Client: The target is a class II aldolase/adducin family protein from unclassified Anaerolineae.

Target sequence: MTDKVIKEQLVHTIMDLYRAGLITEKGGNISVRSIERKNAVYITPTRINKGTLQAEQLILIDMDGRKIEGRNRPSIECKYHAGIMKARPKINAVIHTHAPYATVFGMIDMEIPPIAVEAVFIKDYPKVLFFIPGSDDLTNAVLEKLAHSQVLGAFLQNHGLITLGKDLQSAAEKTMMVEHTLKILFALKNTGLEPSLISKKDVEFLSKLTNVI

Starting minibinder sequence: MSDDEERRSKTPAEWLAEIREIAEEILALANQNPGKYASLMYIVRTMFEGLEEIESGGSGESEDEARSILFRARKFFQMLLEEARESVARDERS

Predicted starting complex, target first:
């Protein structure tokens, strides 16, 4: 695997999420750890149309979010992308999206009951209070929840979703899984009826398997 | 055969091997429409990685605990396979 290949994979991931309606032309940002450069991360640029992004437009940054290479400006959220990877060596991809159902979920004080297997995998994702995008406050709040934790995602109140992965594929799959689960949850809540839930015993069994990267 | 007898009929490694075969079949079916089956593929891969760690002793389980977890996981993966087969069959009829 080369950096050329992982940059192309990042662009394909953007296209998949864009086609799924989970990332917009100017919303969202994706990063992947460099294979060839120590302590370095490729990240999407700010203010560039994600629907037409090319690999050459990606920016290489260090673990403090400082640009190493690239003609474009990195995402204004690059510091928490880099900070997560700095703190968690097994995380090689970070995806932030403005996924609609996840964004709504982050605005409300609700827990995810065990309505599906997917719900067990994401029930412990923390919520991060609203802070201005690109601010040091947002970076610090994200890192407080994710840097010294085993969780693989977080809800940003009034903003969107962060997912983490050992690779781009797993982080993107988590993004899609979260949206699907929340779509089901909100449809269920709209009925006003009480759902059948996965038993406590089965939740305990499944939970043993959700804490492995 | 009772569940207890069946569970003890194989080693943890033998149960893991059966689960691997089931997981590979699920992933082959899901890969026919990766966008639709993204959650299923993620769950199957992630759970299988966890089962590998349990079988190897990396999670701290005793051999008997690992056998119990793997036996139960095999039944769960079989259920997922049956559901995937039905879902794919419906897609082909559409």
């Amino acid at each position: 695997m080369t950096d050329k290949v992982i940059k192309e994979q990042l662009v394909h991931t953007i296209m998949d999420l864009y086609r799924a309606g989970l990332i917009t032309e100017k919303g969202g940002n994706i990063s992947v750890r460099s294979i060839e450069r120590k302590n370095a991360v490729y990240i999407t640029p700010t203010r560039i149309n994600k629907g037409t992004l090319q690999a050459e437009q990606l920016i290489l940054i260090d673990m403090d979010g400082r640009k190493i290479e690239g003609r474009n400006r990195p995402s204004i959220e690059c510091k928490y992308h880099a900070g997560i990877m700095k703190a968690r060596p097994k995380i090689n991809a970070v995806i932030h999206t403005h996924a609609p159902y996840a964004t709504v979920f982050g605005m409300i004080d609700m827990e995810i009951p065990p309505i599906a297997v997917e719900a067990v995998f994401i029930k412990d994702y923390p919520k991060v209070l609203f802070f201005i995008p690109g601010s040091d406050d947002l970076t610090n709040a994200v890192l407080e929840k994710l840097a010294h934790s085993q969780v693989l995602g977080a809800f940003l109140q009034n903003h969107g979703l962060i997912t983490l992965g050992k690779d781009l594929q797993s982080a993107a799959e988590k993004t899609m899984m979260v949206e699907h689960t929340l779509k089901i949850l909100f449809a269920l809540k709209n009925t006003g009826l009480e759902p059948s839930l996965i038993s406590k015993k089965d939740v305990e069994f499944l939970s043993k398997l959700t804490n492995v990267i | 055969m009772s569940d207890d007898e069946e569970r003890r009929s194989k080693t943890p490694a033998e149960w893991l091997a059966e689960i691997r075969e089931i997981a590979e079949e699920i992933l082959a079916l899901a890969n026919q429409n990766p966008g639709k089956y993204a959650s299923l593929m993620y769950i199957v891969r992630t759970m299988f990685e966890g089962l590998e760690e349990i079988e190897s002793g990396g999670s701290g389980e005793s051999e008997d605990e690992a056998r119990s977890i793997l036996f139960r996981a095999r039944k769960f993966f079989q259920m997922l396979l049956e559901e995937a087969r039905e879902s794919v069959a419906r897609d082909e009829r559409s």

Consultant: All structures and binding outcomes here are computed predictions, not measurements.

Client: What does Ser39 to Leu, in the binder's third helix, do?

Consultant: It is predicted to bind more weakly. Serine rests against the target's Glu118 and Met177, whereas with leucine no reliable binding arrangement emerges. The larger side chain probably lacks room, and Ser39 stays.

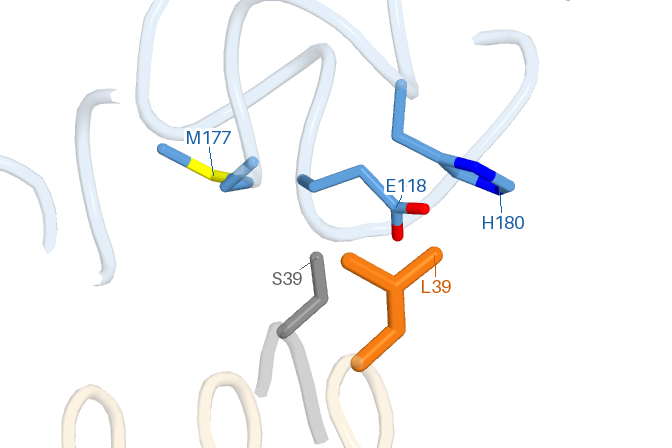
Ser39 to Leu near target Glu118, Met177 and His180, with the old side chain gray, the new one orange and target residues blue. These views use one predicted model apiece and draw its polar contacts as dashes; the description keeps to bonds found in a majority of the models.

Client: And Ile43 to Leu, one turn along?

Consultant: That mutation is predicted to be damaging. Isoleucine nestles among the target's Val117, Glu118, Phe121 and Met177, while the leucine variant cannot be placed with confidence. The two are equal in size, so branching seems to matter. The starting design remains the incumbent.

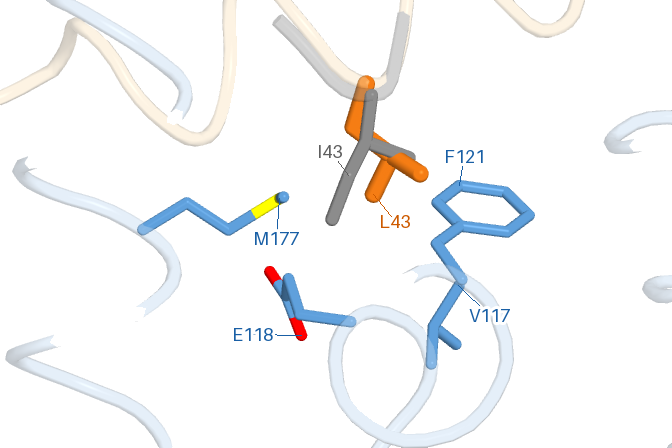
Ile43 to Leu among target Val117, Glu118, Phe121 and Met177.

Client: How about Met41 to Lys, in the same helix?

Consultant: This variant is predicted to bind far more tightly and becomes the incumbent. Methionine only grazes the target's Glu173, but lysine forms a salt bridge with it, and that charge pairing likely drives the gain. Binder Tyr42 also gains a hydrogen bond to target Lys174, and binder Arg45 a contact with target Gln169.

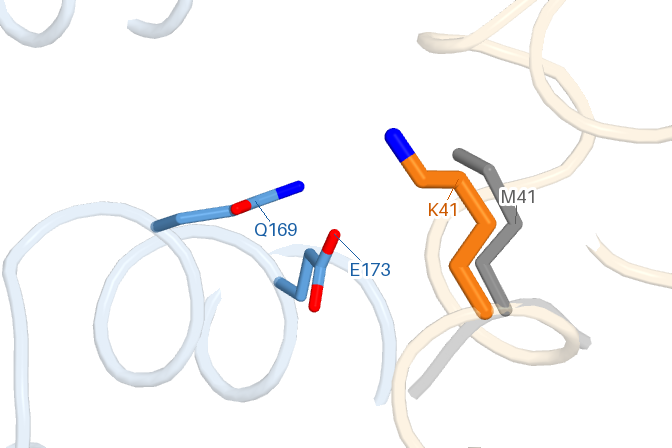
Met41 to Lys beside target Gln169 and Glu173.

Client: What happens with Arg72 to Leu, in the binder's fourth helix?

Consultant: Predicted binding is much weaker, so arginine stays. Although close to the target's similarly charged Lys201, it lies against that residue and Phe205 and makes a salt bridge with Asp202. Leucine cannot pair with an acid, which may be why no dependable complex is modelled.

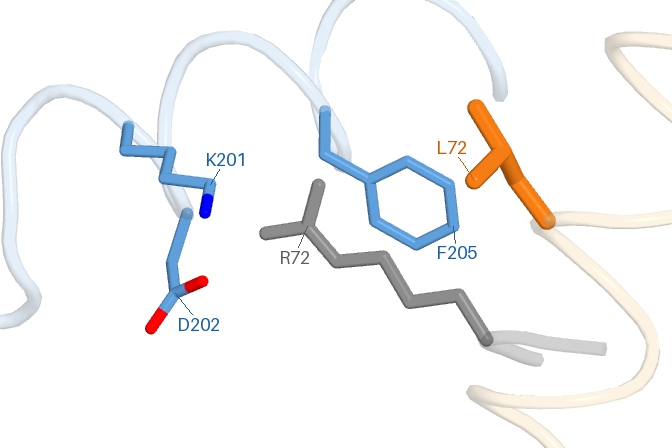
Arg72 to Leu near target Lys201, Asp202 and Phe205.

Client: And Ala38 to Leu, in the third helix?

Consultant: It is predicted to be severely damaging and is dropped. Alanine's methyl group fits against the target's Glu173 and Met176. With leucine the binder's placement becomes uncertain, suggesting too narrow a gap for a long side chain.

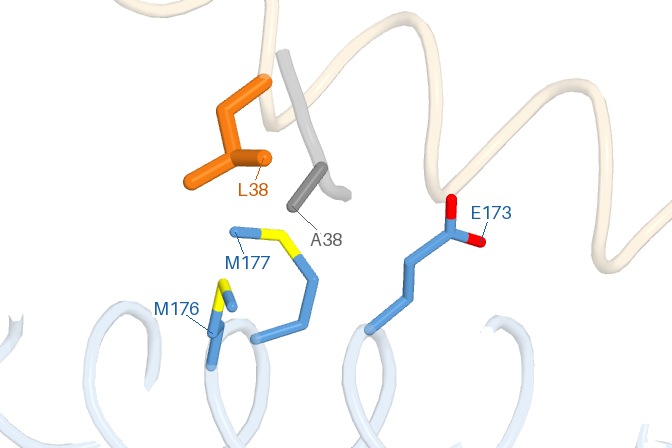
Ala38 to Leu facing target Glu173, Met176 and Met177.

Client: What about Ala38 to Thr?

Consultant: This too is predicted to bind far more weakly, with no trustworthy structure to read contacts from. Even a small branched residue may crowd the target's Glu173 and Met176. The incumbent keeps alanine.

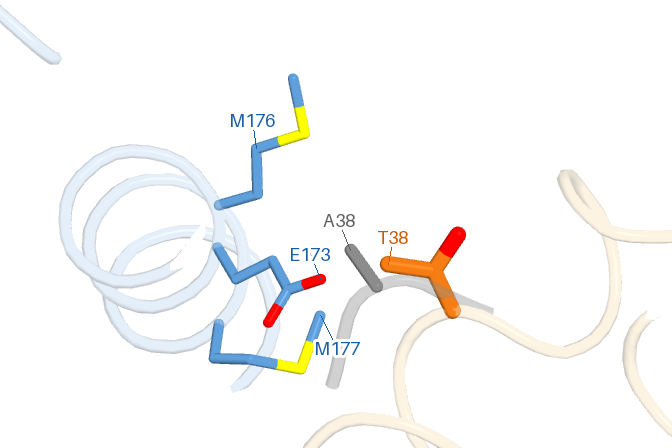
Ala38 to Thr facing target Glu173, Met176 and Met177.

Client: How does the binder fare with Arg72 to Tyr?

Consultant: Much weaker binding is predicted, and the incumbent stands. A ring could in principle stack on the target's Phe205, but the variant finds no convincing fit. Like leucine, tyrosine lacks the positive charge and flexible reach that appear to suit the surface around target Asp202.

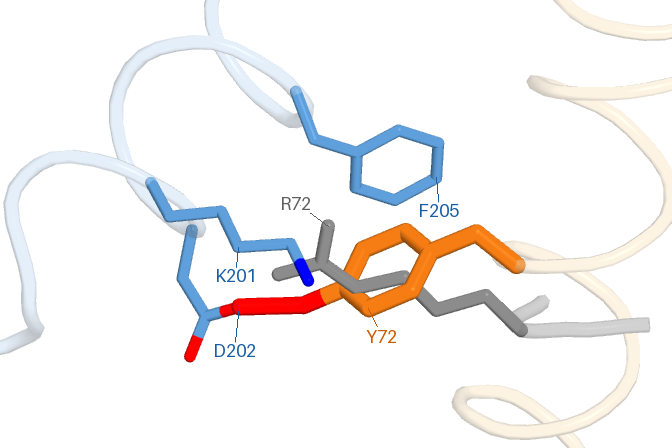
Arg72 to Tyr near target Lys201, Asp202 and Phe205.

Client: And Arg8 to Asp, in the binder's first helix?

Consultant: It is predicted to be tolerated, leaving binding about the same. Neither residue keeps a lasting contact with the target, which plausibly explains why reversing the charge matters so little. The mutation is not carried forward.

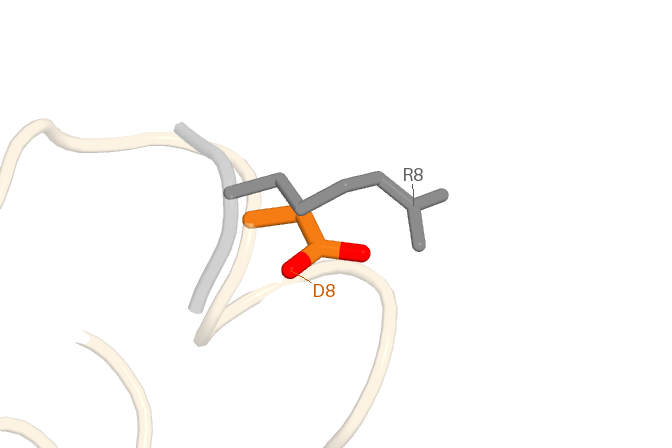
Arg8 to Asp, with no target residue near enough to show.

Client: What does Gly35 to Ile, in a binder loop, do?

Consultant: The variant is predicted to bind more tightly and takes over as incumbent. Glycine hardly reaches the target's Met176, while isoleucine leans on it and on Asp16 and Arg19. The added nonpolar surface seems to outweigh a lost contact between binder Ile43 and target Met177.

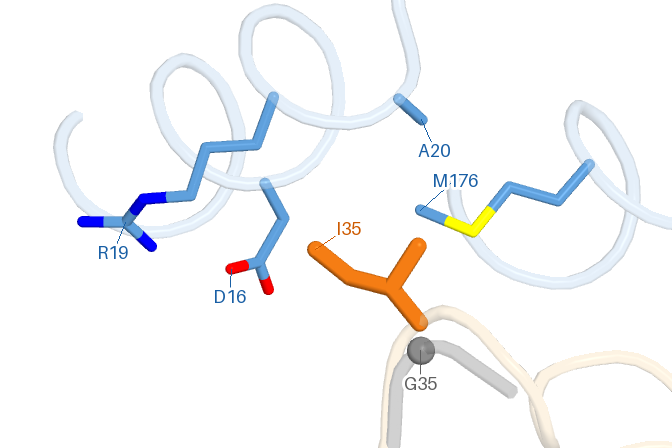
Gly35 to Ile with target Asp16, Arg19, Ala20 and Met176.

Client: And Gly50 to Ser, in the third helix?

Consultant: That is predicted to be advantageous, so it joins the incumbent. Glycine skims the target's Leu209 and Val212; serine settles against Leu209, perhaps filling a small gap while steadying the helix. Binder Ile43 regains target Met177, although binder Met47, Arg72 and Ala73 lose packing with target Leu206, Lys201 and Phe205, respectively.

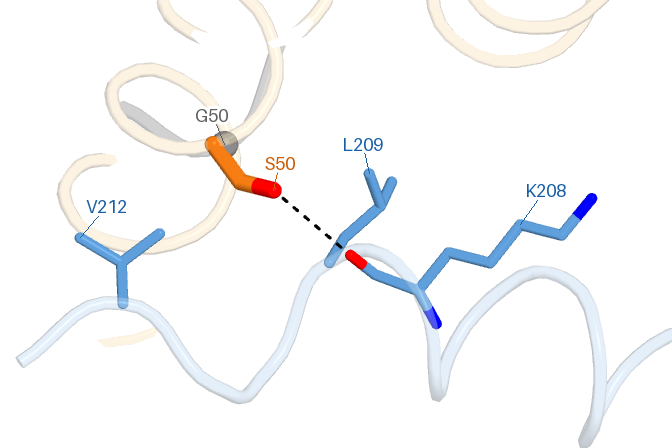
Gly50 to Ser beside target Lys208, Leu209 and Val212.

Client: What about Ala73 to Ile, in the fourth helix?

Consultant: It is predicted to bind far more weakly, and alanine stays. Alanine just brushes the target's Phe205, whereas isoleucine presses on Phe205 and Leu209, and binder Ile69 also reaches that phenylalanine. However, binder Leu51 loses target Leu209 and binder Phe76 loses target Leu206. The extra bulk may wedge these neighbours away.

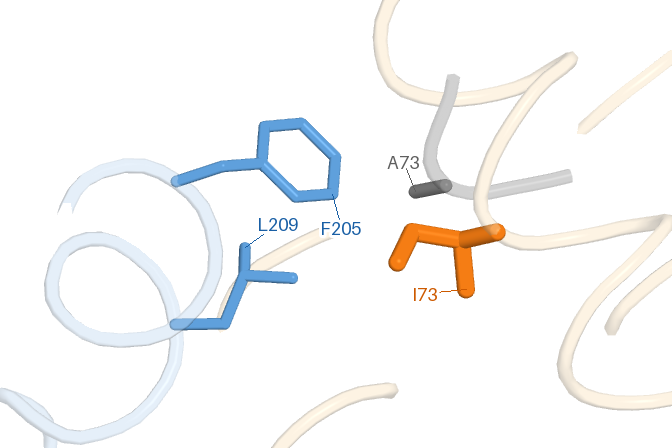
Ala73 to Ile next to target Phe205 and Leu209.

Client: How does Tyr42 to Val, in the third helix, turn out?

Consultant: Weaker binding is predicted, so tyrosine is retained. It spans the target's Phe121, Ser170, Glu173, Lys174 and Met177, hydrogen bonding to Lys174. Valine loses that bond along with Phe121 and Ser170, apparently being too short to cover the patch. Binder Ile43 also parts from target Met177, and binder Arg45 from target Gln169.

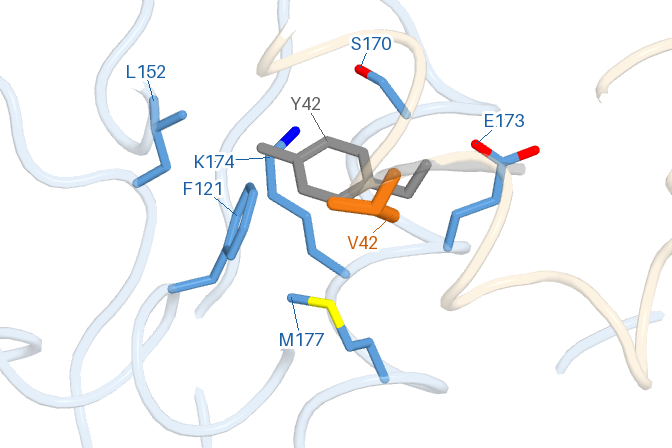
Tyr42 to Val amid target Phe121, Ser170, Glu173, Lys174 and Met177.

Client: What if the binder takes Ile43 to Lys, Arg72 to Ala and Ala73 to Lys together?

Consultant: The combination is predicted to be highly damaging and is discarded. No credible complex emerges. Lys43 would bring charge into the largely nonpolar site of target Val117, Phe121 and Met177, Ala72 gives up the salt bridge to target Asp202, and Lys73 adds bulk beside target Phe205. Any of these could contribute.

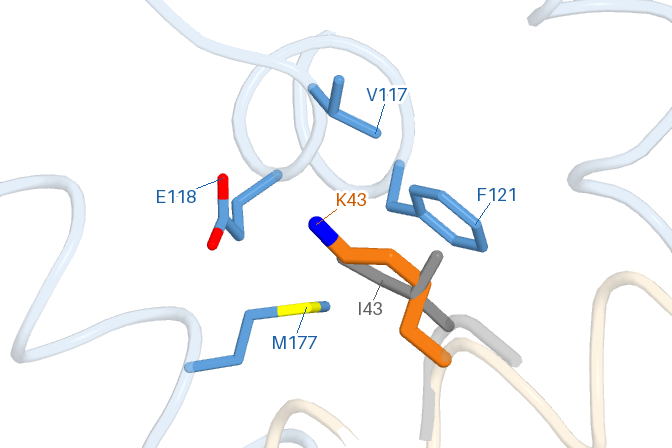
Ile43 to Lys, overlaid on the incumbent's pose, with target Val117, Glu118, Phe121 and Met177.

Client: And Ser50 to Ile, in the third helix?

Consultant: This variant is predicted to bind much more weakly, so serine remains. Isoleucine keeps the contact with target Leu209 and adds Thr210 and Val212, so the contacts alone do not explain the drop. Possibly only a small residue fits comfortably.

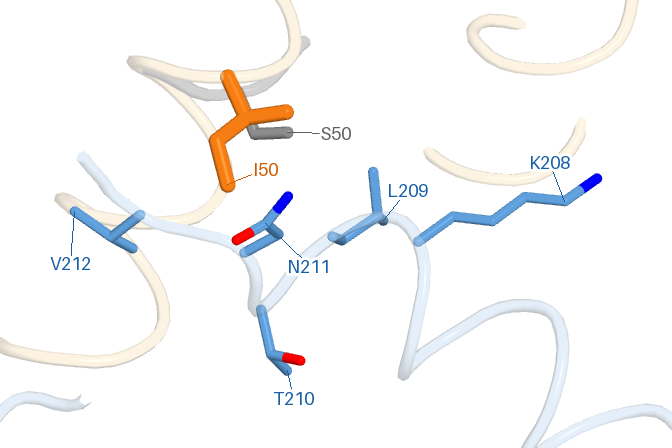
Ser50 to Ile beside target Leu209, Thr210 and Val212.

Client: What about Ile22 to Leu, Met47 to Ser and Asp64 to Glu, in the binder's second, third and fourth helices?

Consultant: Together they are predicted to be advantageous, giving a new incumbent. Positions 22 and 64 have no consistent target contact before or after. Met47 touches the target's Phe121 and Leu209, while serine keeps only Leu209. Binder Ile69 gains target Lys208, and binder Ala73 and Phe76 gain target Phe205, though binder Tyr42 loses target Phe121 and Glu173. The fourth helix may seat more closely, but no single mutation can take the credit.

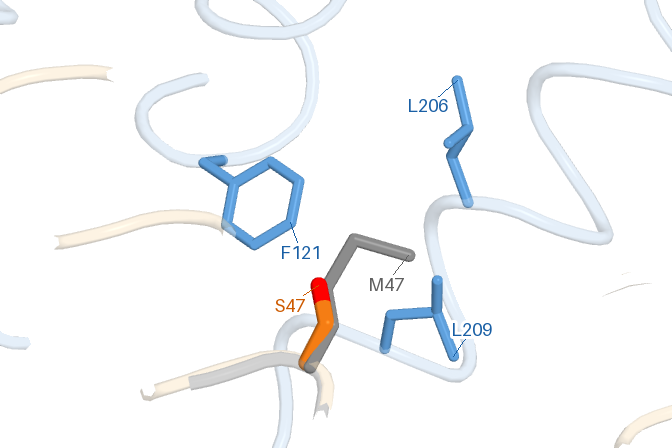
Met47 to Ser near target Phe121, Leu206 and Leu209.

Client: Which design ranks best overall?

Consultant: That incumbent, which is predicted to bind far more tightly than the start, with a confidently modelled interface. It carries Ile22 to Leu, Gly35 to Ile, Met41 to Lys, Met47 to Ser, Gly50 to Ser and Asp64 to Glu.

Its sequence is: MSDDEERRSKTPAEWLAEIRELAEEILALANQNPIKYASLKYIVRTSFESLEEIESGGSGESEEEARSILFRARKFFQMLLEEARESVARDERS

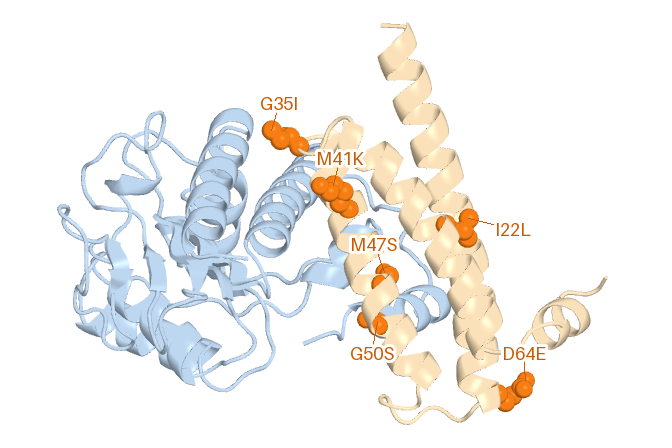
The whole final complex, with the target pale blue, the binder pale orange and side chains that differ from the start as orange spheres.

Client: What does this target want from a binder?

Consultant: The predictions favor an interface carried by the binder's third and fourth helices, extended by a nonpolar Ile35 against target Met176. They favor positive charge facing target Glu173, supplied by Lys41 and Arg45, a broad aromatic Tyr42 over target Lys174 and Met177, and isoleucine's particular shape at 43, against target Val117 and Phe121. At 50 they prefer a small serine, which in the best design hydrogen bonds to the backbone of target Leu209.

On the fourth helix, Phe76 covers target Val117, Phe205, Leu206 and Leu209, though no variant tests it. Arginine is favored at 72, but the best design shows only its packing with target Phe205, so the salt bridge may not be the whole reason.

The predictions argue against enlarging the binder's Ala38, Ser39, Ser50 or Ala73, shrinking Tyr42, or replacing Ile43 or Arg72. Where the fit already seems close, they favor small side chains, even when a larger one would touch more of the target.